The site on RNA polymerase sigma factor SigD from Nocardiaceae is a mostly helical surface on which leucines and isoleucines lie among charged and polar groups. A binder has to cover the greasy side chains while leaving their polar neighbours either a partner or access to water. Here the binder is a nanobody (VHH) of 120 residues.

Target sequence: MTKLQRPDALDGLEVAARHGGAASKARLYCAVRPLAVRRARVELEPHAAELVADAVCRSVVNSVPGRAASDGSLVRLVHSTTRRLIDRTDSKSRIGLPAEIEALPERLREVLIMRLIVGLDVDDTAVVLGRTHAQVLVEQHRALATLSAVAAAAAS

Starting nanobody: QLQLQESGPGLVKPSETLSLTCTVSGGSVKKLVYRWGWIRQPPGKGLEWIGHIGSFGNTKYNPSLENRVTISVDTSKNQFSLKLSSVTAADTAVYYCARGRVEQSDFDHRGQGTLVTVSS

This is the structural model for those sequences.
Amino acid sequence: MTKLQRPDALDGLEVAARHGGAASKARLYCAVRPLAVRRARVELEPHAAELVADAVCRSVVNSVPGRAASDGSLVRLVHSTTRRLIDRTDSKSRIGLPAEIEALPERLREVLIMRLIVGLDVDDTAVVLGRTHAQVLVEQHRALATLSAVAAAAAS
Amino acid sequence: QLQLQESGPGLVKPSETLSLTCTVSGGSVKKLVYRWGWIRQPPGKGLEWIGHIGSFGNTKYNPSLENRVTISVDTSKNQFSLKLSSVTAADTAVYYCARGRVEQSDFDHRGQGTLVTVSS
């Protein structure tokens, strides 16, 4: 069996960036950026979403030296920073939520966005949303069942 | 009815890149509830999962192939594709494109399959 290799978790990249030079910071930037741009594209037109993603990356990378272990998971900071910068974006750059998820209750919509659009695993989703691992699984299932029911009703 | 149709060259030379496209009709690659994948069956062997892609571009690949595999989606053409680089005779197989629900481990639909032979 091949020795297990994992992609670097954000927490490991954070530690490296805290103590390392430009290369370590660039690796953190590249790991953060897809999370931010996927989240931003849910609500913003493409160009604005790219600008938000770059701003998120700079904010997160620049914050690393001042962070303590008690400040929580870096993925939570990435999420909260992305939401804040989306909220500050000019209304002309906003697009509506995808119709498929707009009808969902907010709690279920948040889980689908994190799991399916941003691509966080169950544990990171739980951290970001302040839920348990089991709640994320149940809410994801409920959200997907709701989407299937809405699609069936629209076809009738 | 949902239909999945594989297309691409049936013969690929060793060391080159295998490239296949799946055209989706009767459904949409944009649906959040679905993921779109590739499986293959070498002659006389069982099915092997290659990988899949979600509607927003999130990929997951079989670890044994991940260094050589790229799956992508083209929403404007309602298609998704497979590229497998640096092929050898071991990559000779019937290749299938497939759809599955994101919460399930299995695919619920697949195409007819296309034989790709890796040969000089």
């Amino acid at each position: 069996m091949t020795k297990l290799q994992r992609p670097d978790a954000l927490d490991g990249l954070e530690v490296a960036a805290r103590h390392g030079g430009a290369a370590s910071k660039a690796r953190l930037y590249c790991a953060v950026r897809p999370l931010a741009v996927r989240r931003a594209r849910v609500e913003l037109e493409p160009h604005a979403a790219e600008l938000v993603a770059d701003a998120v990356c700079r904010s997160v990378v620049n914050s690393v030296p001042g962070r303590a272990a008690s400040d929580g998971s870096l993925v939570r900071l990435v999420h909260s920073t992305t939401r804040r910068l989306i909220d500050r974006t000019d209304s002309k750059s906003r697009i509506g939520l995808p119709a498929e998820i707009e009808a969902l209750p907010e709690r279920l919509r948040e889980v689908l966005i994190m799991r399916l659009i941003v691509g966080l695993d169950v544990d990171d989703t739980a951290v970001v949303l302040g839920r348990t691992h089991a709640q994320v699984l149940v809410e994801q299932h409920r959200a997907l069942a709701t989407l299937s029911a809405v699609a069936a009703a629209a076809a009738s | 009815q949902l239909q999945l149709q594989e297309s691409g060259p049936g013969l690929v030379k060793p060391s080159e890149t295998l490239s296949l496209t799946c055209t989706v009709s009767g459904g949409s690659v944009k649906k959040l509830v679905y993921r779109w994948g590739w499986i293959r069956q070498p002659p006389g062997k069982g099915l092997e999962w290659i990988g899949h892609i979600g509607s927003f571009g999130n990929t997951k690949y079989n670890p044994s192939l991940e260094n050589r595999v790229t799956i992508s989606v083209d929403t404007s053409k309602n298609q998704f594709s497979l590229k497998l680089s640096s092929v050898t005779a071991a990559d000779t197989a019937v290749y299938y494109c497939a759809r599955g629900r994101v919460e399930q481990s299995d695919f619920d639909h697949r195409g007819q399959g296309t034989l790709v032979t890796v040969s000089s």

The structures are computed, and the effect of each replacement is inferred from how a prediction rates the interface, so nothing here is measured. Numbering runs sequentially along each chain and follows no antibody scheme. Each candidate is made from, and compared with, the working design, meaning the best one so far.

In the starting nanobody, Leu32 of CDR1 lies against target Glu100 and Ile117, and Val33 against target Leu144 and Leu147. In CDR2, Phe56 rests on target Ile117, and Asn58 hydrogen-bonds to the backbone of target Leu116. In CDR3, Arg101 hydrogen-bonds to target Ser148, while Val102 and Glu103 both meet target Leu144.

## Candidate 1: positions 30, 32, 56 and 101

Replacing Lys30 with Gln, Leu32 with Trp, Phe56 with Leu and Arg101 with His gives a poorer predicted binder. Lys30 only grazes the target, but Leu32 and Phe56 both cover target Ile117, and Arg101 supplies the bond to target Ser148. The new complex is too uncertain to yield contacts, and no single replacement can be blamed.

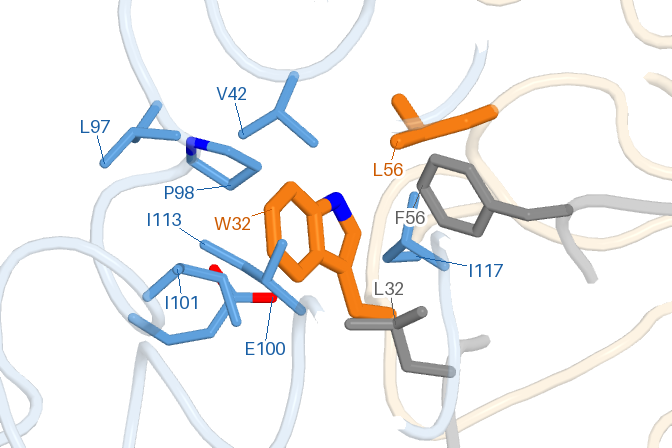
Leu32 to Trp and Phe56 to Leu, with old side chains in gray, new ones in orange and target residues, including Glu100, Ile101 and Ile117, in blue. The close-ups each come from a single predicted structure, whose polar contacts are dashed; only those that persist from model to model count as bonds in the text.

## Candidate 2: positions 32, 58, 101 and 102

With Leu32 to His, Asn58 to Val, Arg101 to Ile and Val102 to Leu, predicted affinity falls. Valine and isoleucine cannot make the side-chain hydrogen bonds of Asn58 and Arg101, and histidine is more polar than the leucine beside target Ile117. Any of these might matter, but the nanobody cannot be placed reliably enough to tell.

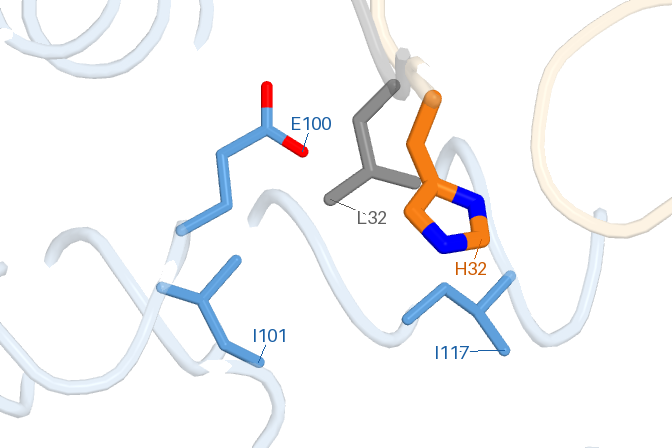
Leu32 to His, laid onto the working design's pose, near target Glu100, Ile101 and Ile117.

## Candidate 3: positions 33, 56, 58 and 102

The combination of Val33 to Thr, Phe56 to Pro, Asn58 to Arg and Val102 to Thr comes out behind in the prediction. The threonines put hydroxyls where valines meet target leucines, and proline removes the ring lying on target Ile117. Loss of nonpolar contact is a plausible cause, though there is no dependable structure to confirm it.

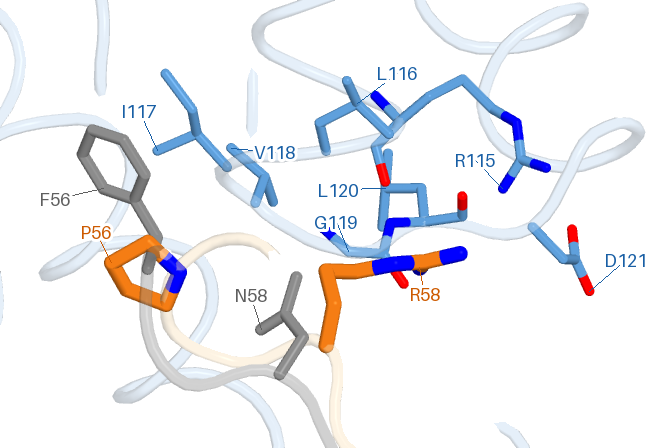
Asn58 to Arg and Phe56 to Pro, superimposed on the working design's pose, beside target Arg115 through Asp121.

## Candidate 4: position 58

Asn58 to Ile, in CDR2, is predicted to be helpful. The hydrogen bond to the backbone of target Leu116 goes, and the isoleucine settles against target Arg38 and Ile117. Binder Leu32 also gains a contact with target Leu147. An arginine has a long hydrocarbon stem, so Arg38 and Ile117 together probably offer enough nonpolar surface to outweigh the lost bond. Ile58 enters the working design.

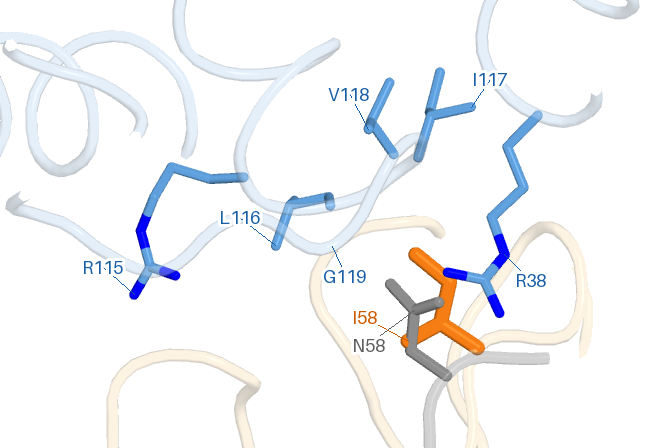
Asn58 to Ile, with target Arg38, Leu116, Ile117 and Gly119.

## Candidate 5: position 33

Val33 to Leu lowers predicted affinity. This CDR1 valine sits against target Leu144 and Leu147, and the position of its replacement cannot be established. Both side chains are hydrophobic, so shape is the likelier problem: leucine reaches farther and branches one carbon later. Val33 stays.

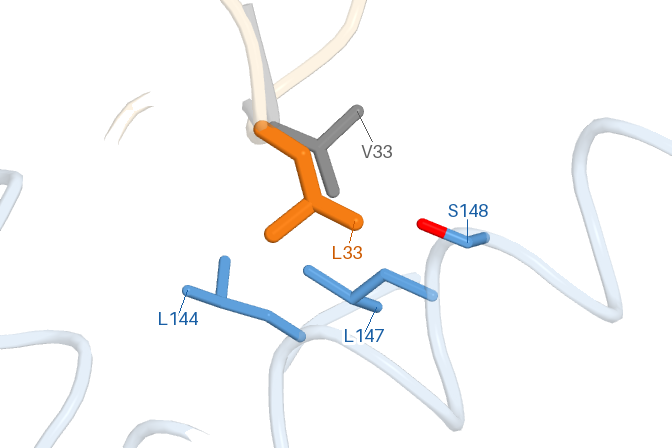
Val33 to Leu, overlaid on the working design's pose, facing target Leu144, Leu147 and Ser148.

## Candidate 6: positions 31, 32, 54 and 56

Lys31 to Gly, Leu32 to Ala, Gly54 to Asn and Phe56 to Tyr together make a far better predicted binder. In CDR2, Asn54 hydrogen-bonds to the backbone of target Leu116, where glycine has no lasting contact. Tyr56 keeps the ring on target Ile117, also meets Leu116, and adds a hydrogen bond to target Glu100.

CDR1, meanwhile, gives up contact. Lys31 lies on target Ala151, whereas Gly31 only brushes Glu100. Ala32 makes a backbone hydrogen bond to target Glu100 but lacks the leucine's contacts with Ile101 and Leu147, and binder Val33 leaves target Leu144. The new CDR2 bonds may outweigh these losses, although this candidate isolates none of the replacements. All four are carried forward.

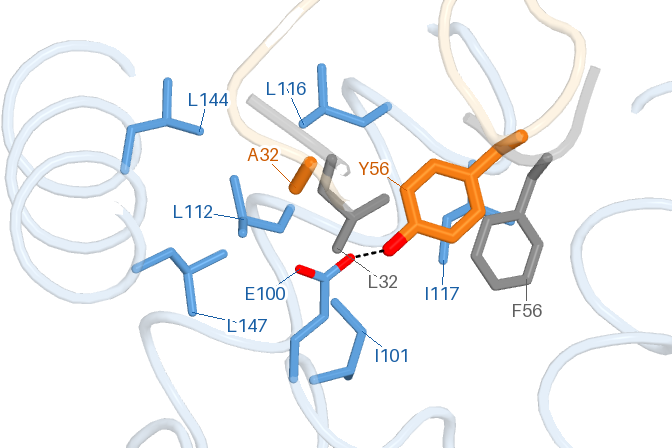
Leu32 to Ala and Phe56 to Tyr, among target Glu100, Ile101, Leu116, Ile117 and Leu147.

## Candidate 7: position 56

Predicted affinity falls sharply with Tyr56 to Ala. A methyl group can neither span target Leu116 and Ile117 nor donate a hydrogen bond to Glu100. The model no longer settles on a binding arrangement, which suggests that the tyrosine helps to anchor CDR2.

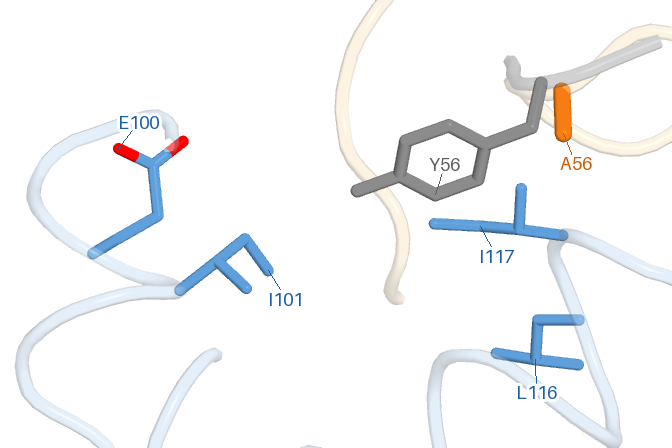
Tyr56 to Ala, with target Glu100, Ile101, Leu116 and Ile117.

## Candidate 8: positions 31, 54, 56 and 58

A candidate carrying Gly31 to Lys, Asn54 to Ser, Tyr56 to Lys and Ile58 to Tyr comes out far behind in the prediction. Three CDR2 side chains around target Leu116 and Ile117 change at once: the hydrogen-bond donor shortens, the ring becomes a flexible cation, and the isoleucine gives way to something bulkier. Their effects cannot be separated, and the modelled placement is unreliable.

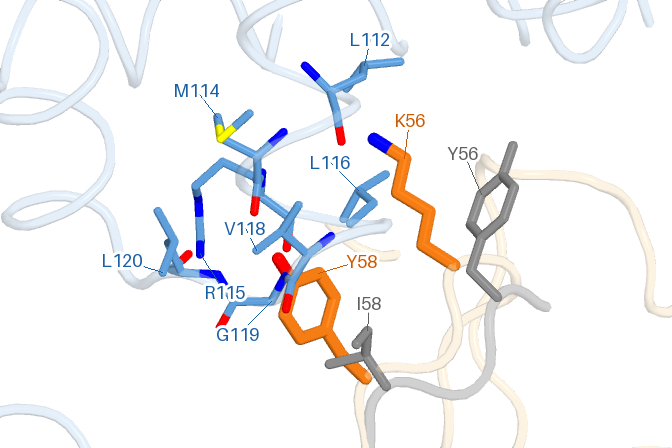
Ile58 to Tyr and Tyr56 to Lys, laid onto the working design's pose, near target Arg115, Leu116, Val118 and Gly119.

## Candidate 9: position 32

Ala32 to Lys is predicted to be harmful. In place of alanine's backbone hydrogen bond, the lysine lies along target Glu100 and forms a salt bridge with it, while binder Ile58 loses touch with target Gly119. Pairing charges costs both groups some of their hydration, and this bridge may not repay that cost. The working design keeps Ala32.

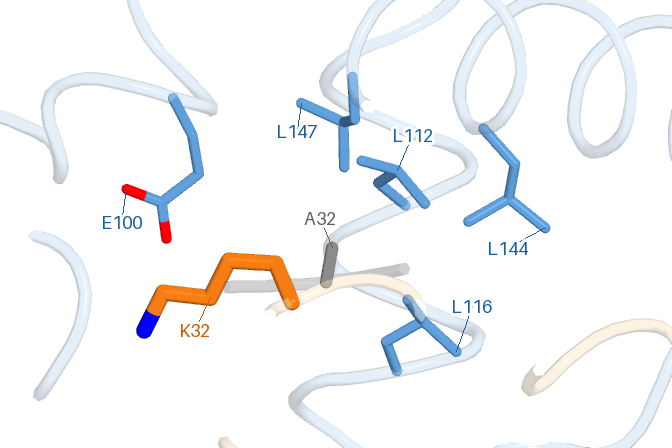
Ala32 to Lys, with target Glu100, Leu112, Leu116 and Leu147.

## Candidate 10: position 58

Ile58 to Ala yields a much poorer predicted binder. Isoleucine fits against target Arg38, Ile117 and Gly119, whereas alanine only skims Arg38, Leu116 and Gly119. Binder Tyr56 also loses its contact with target Leu116. The larger side chain thus appears both to fill space and to help seat the rest of the loop.

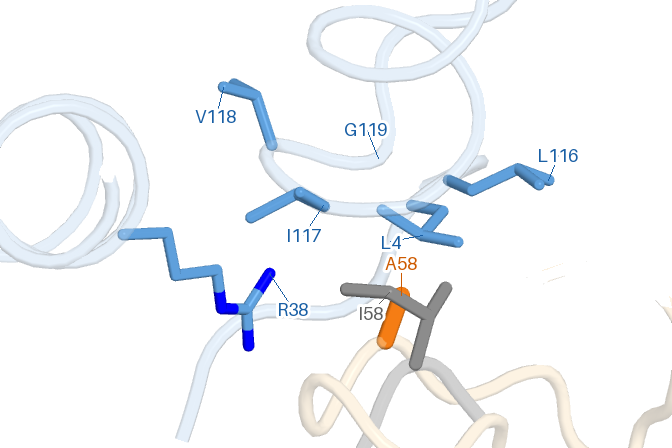
Ile58 to Ala, beside target Arg38, Leu116, Ile117 and Gly119.

## Candidate 11: position 58

With Ile58 to Trp, predicted affinity drops steeply. No trustworthy complex emerges, so the tryptophan's contacts are unknown. Its broad, rigid ring is probably too large for the space that isoleucine occupies next to target Arg38, Ile117 and Gly119.

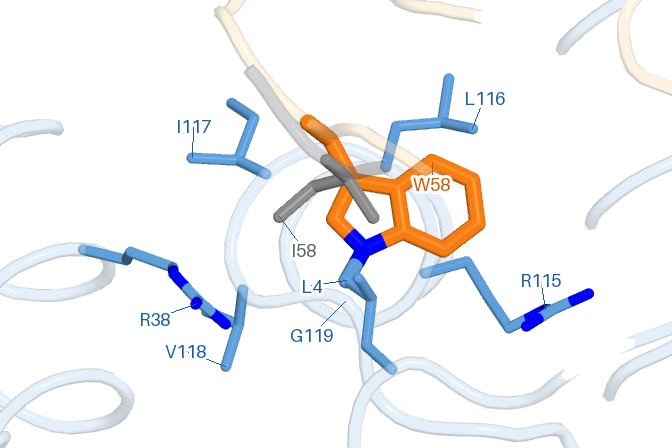
Ile58 to Trp, with target Leu4, Arg38, Ile117 and Gly119.

## Candidate 12: position 54

Asn54 to Asp is predicted to be very harmful. The two side chains are nearly the same shape, but aspartate is charged and cannot donate a hydrogen bond. If the asparagine donates to the backbone carbonyl of target Leu116, aspartate would leave two acceptors facing each other. This remains an inference, as the candidate's geometry is uncertain.

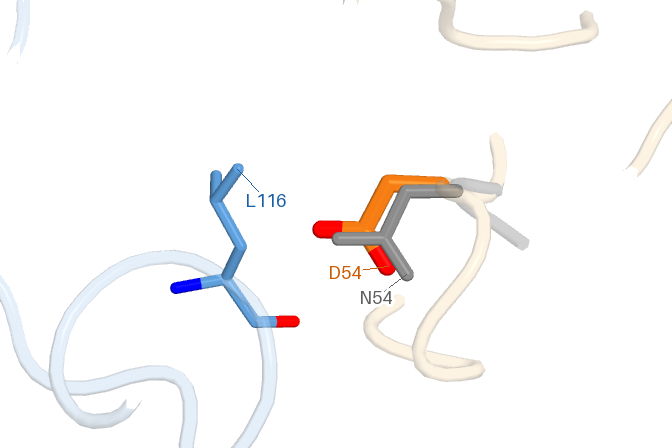
Asn54 to Asp, superimposed on the working design's pose, next to target Leu116.

## Candidate 13: positions 32, 56, 58 and 104

Ala32 to Leu, Tyr56 to Phe, Ile58 to Arg and Gln104 to Glu together lower predicted affinity. Leu32 reaches target Glu100, Ile101 and Leu147, and binder Val33 regains target Leu144. Phe56 still covers target Leu116 and Ile117 but has no hydroxyl for Glu100. Arg58 retains the isoleucine's contacts and bonds to the backbone of target Ile117, yet brings its positive charge close to target Arg38. Position 104 in CDR3 has no steady contact with either side chain. Repulsion and the missing hydroxyl are reasonable suspects, but neither is tested alone.

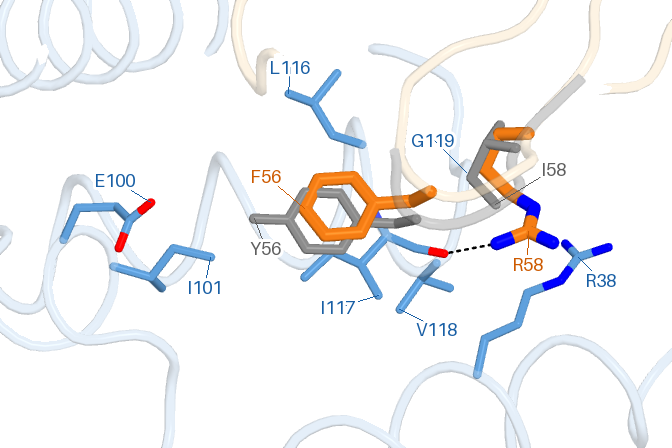
Ile58 to Arg and Tyr56 to Phe, with target Arg38, Glu100, Leu116 and Ile117.

## Candidate 14: position 56

Tyr56 to Asn comes out far behind in the prediction. Asparagine can form hydrogen bonds, but it is probably too short to reach target Glu100, and it has no ring to lay over Leu116 and Ile117. The model leaves its placement unresolved. Polarity alone seems a poor substitute for the tyrosine.

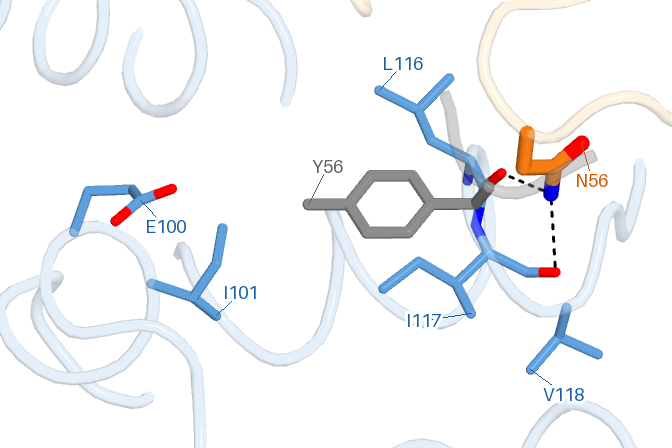
Tyr56 to Asn, near target Glu100, Leu116 and Ile117.

## Candidate 15: position 32

With Ala32 to Leu on its own, predicted affinity rises greatly. The backbone hydrogen bond to target Glu100 gives way to close contact with Glu100, Leu112, Leu116 and Leu147. Binder Tyr56 shifts its packing from target Leu116 to Glu100, and binder Glu103 gains hydrogen bonds to the side chain and backbone of target His141.

The leucine probably fills a hydrophobic patch that alanine cannot reach and lysine suits poorly. The result also suggests that candidate 6 improves despite losing this leucine, and that candidate 13 suffers from its other replacements. Leu32 joins the working design.

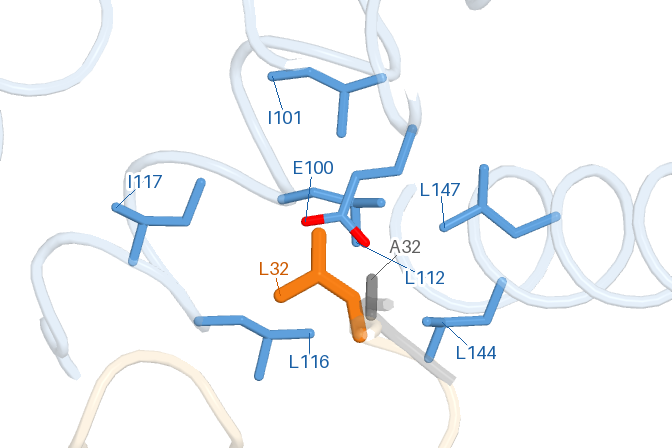
Ala32 to Leu, among target Glu100, Leu112, Leu116 and Leu147.

## Candidate 16: position 54

Asn54 to Phe makes a far poorer predicted binder. The ring touches target Leu116 but cannot hydrogen-bond to its backbone. Farther away, binder Tyr61 leaves target Lys3, and binder Glu103 loses its bonds to target His141. The asparagine's bond may therefore help to orient the whole nanobody, and Asn54 is retained.

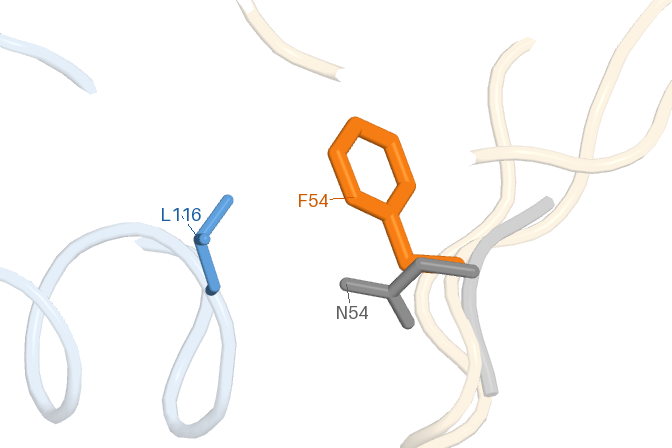
Asn54 to Phe, beside target Leu116.

## The resulting design

Candidate 15 is the best overall and a far better predicted binder than the start, with a confidently modelled interface. Its net replacements are Lys31 to Gly, Gly54 to Asn, Phe56 to Tyr and Asn58 to Ile.

Final sequence: QLQLQESGPGLVKPSETLSLTCTVSGGSVKGLVYRWGWIRQPPGKGLEWIGHINSYGITKYNPSLENRVTISVDTSKNQFSLKLSSVTAADTAVYYCARGRVEQSDFDHRGQGTLVTVSS

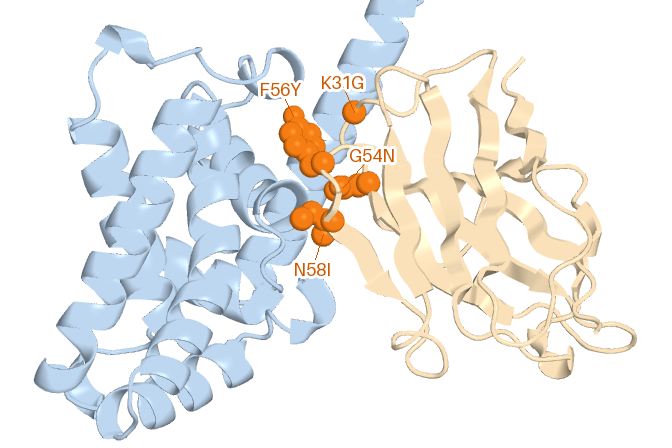
The whole final complex, with the target in pale blue, the binder in pale orange and the side chains that differ from the start as orange spheres.

## What SigD asks of a binder

The predictions favor a CDR2 fitted closely around target Leu116 and Ile117. That means a neutral amide at binder position 54 to bond to the target backbone, a tyrosine at 56 to cover Ile117 and reach Glu100, and a medium-sized, branched hydrophobic residue at 58. In CDR1, they favor leucine at 32, against the target's cluster of leucines, and valine over leucine at 33.

Binder Arg101, Val102 and Glu103 meet the target helix from His141 to Ser148, while binder Thr59, Tyr61 and the framework backbone meet target Thr2 and Lys3. None of these is varied alone, so their preferences remain open, as do the separate contributions of Gly31 and the Tyr56 hydroxyl.

The predictions argue against an acid or an aromatic ring at binder position 54, a small side chain at 56, a very small or very bulky one at 58, and trading the hydrophobic contacts at 32 for a salt bridge.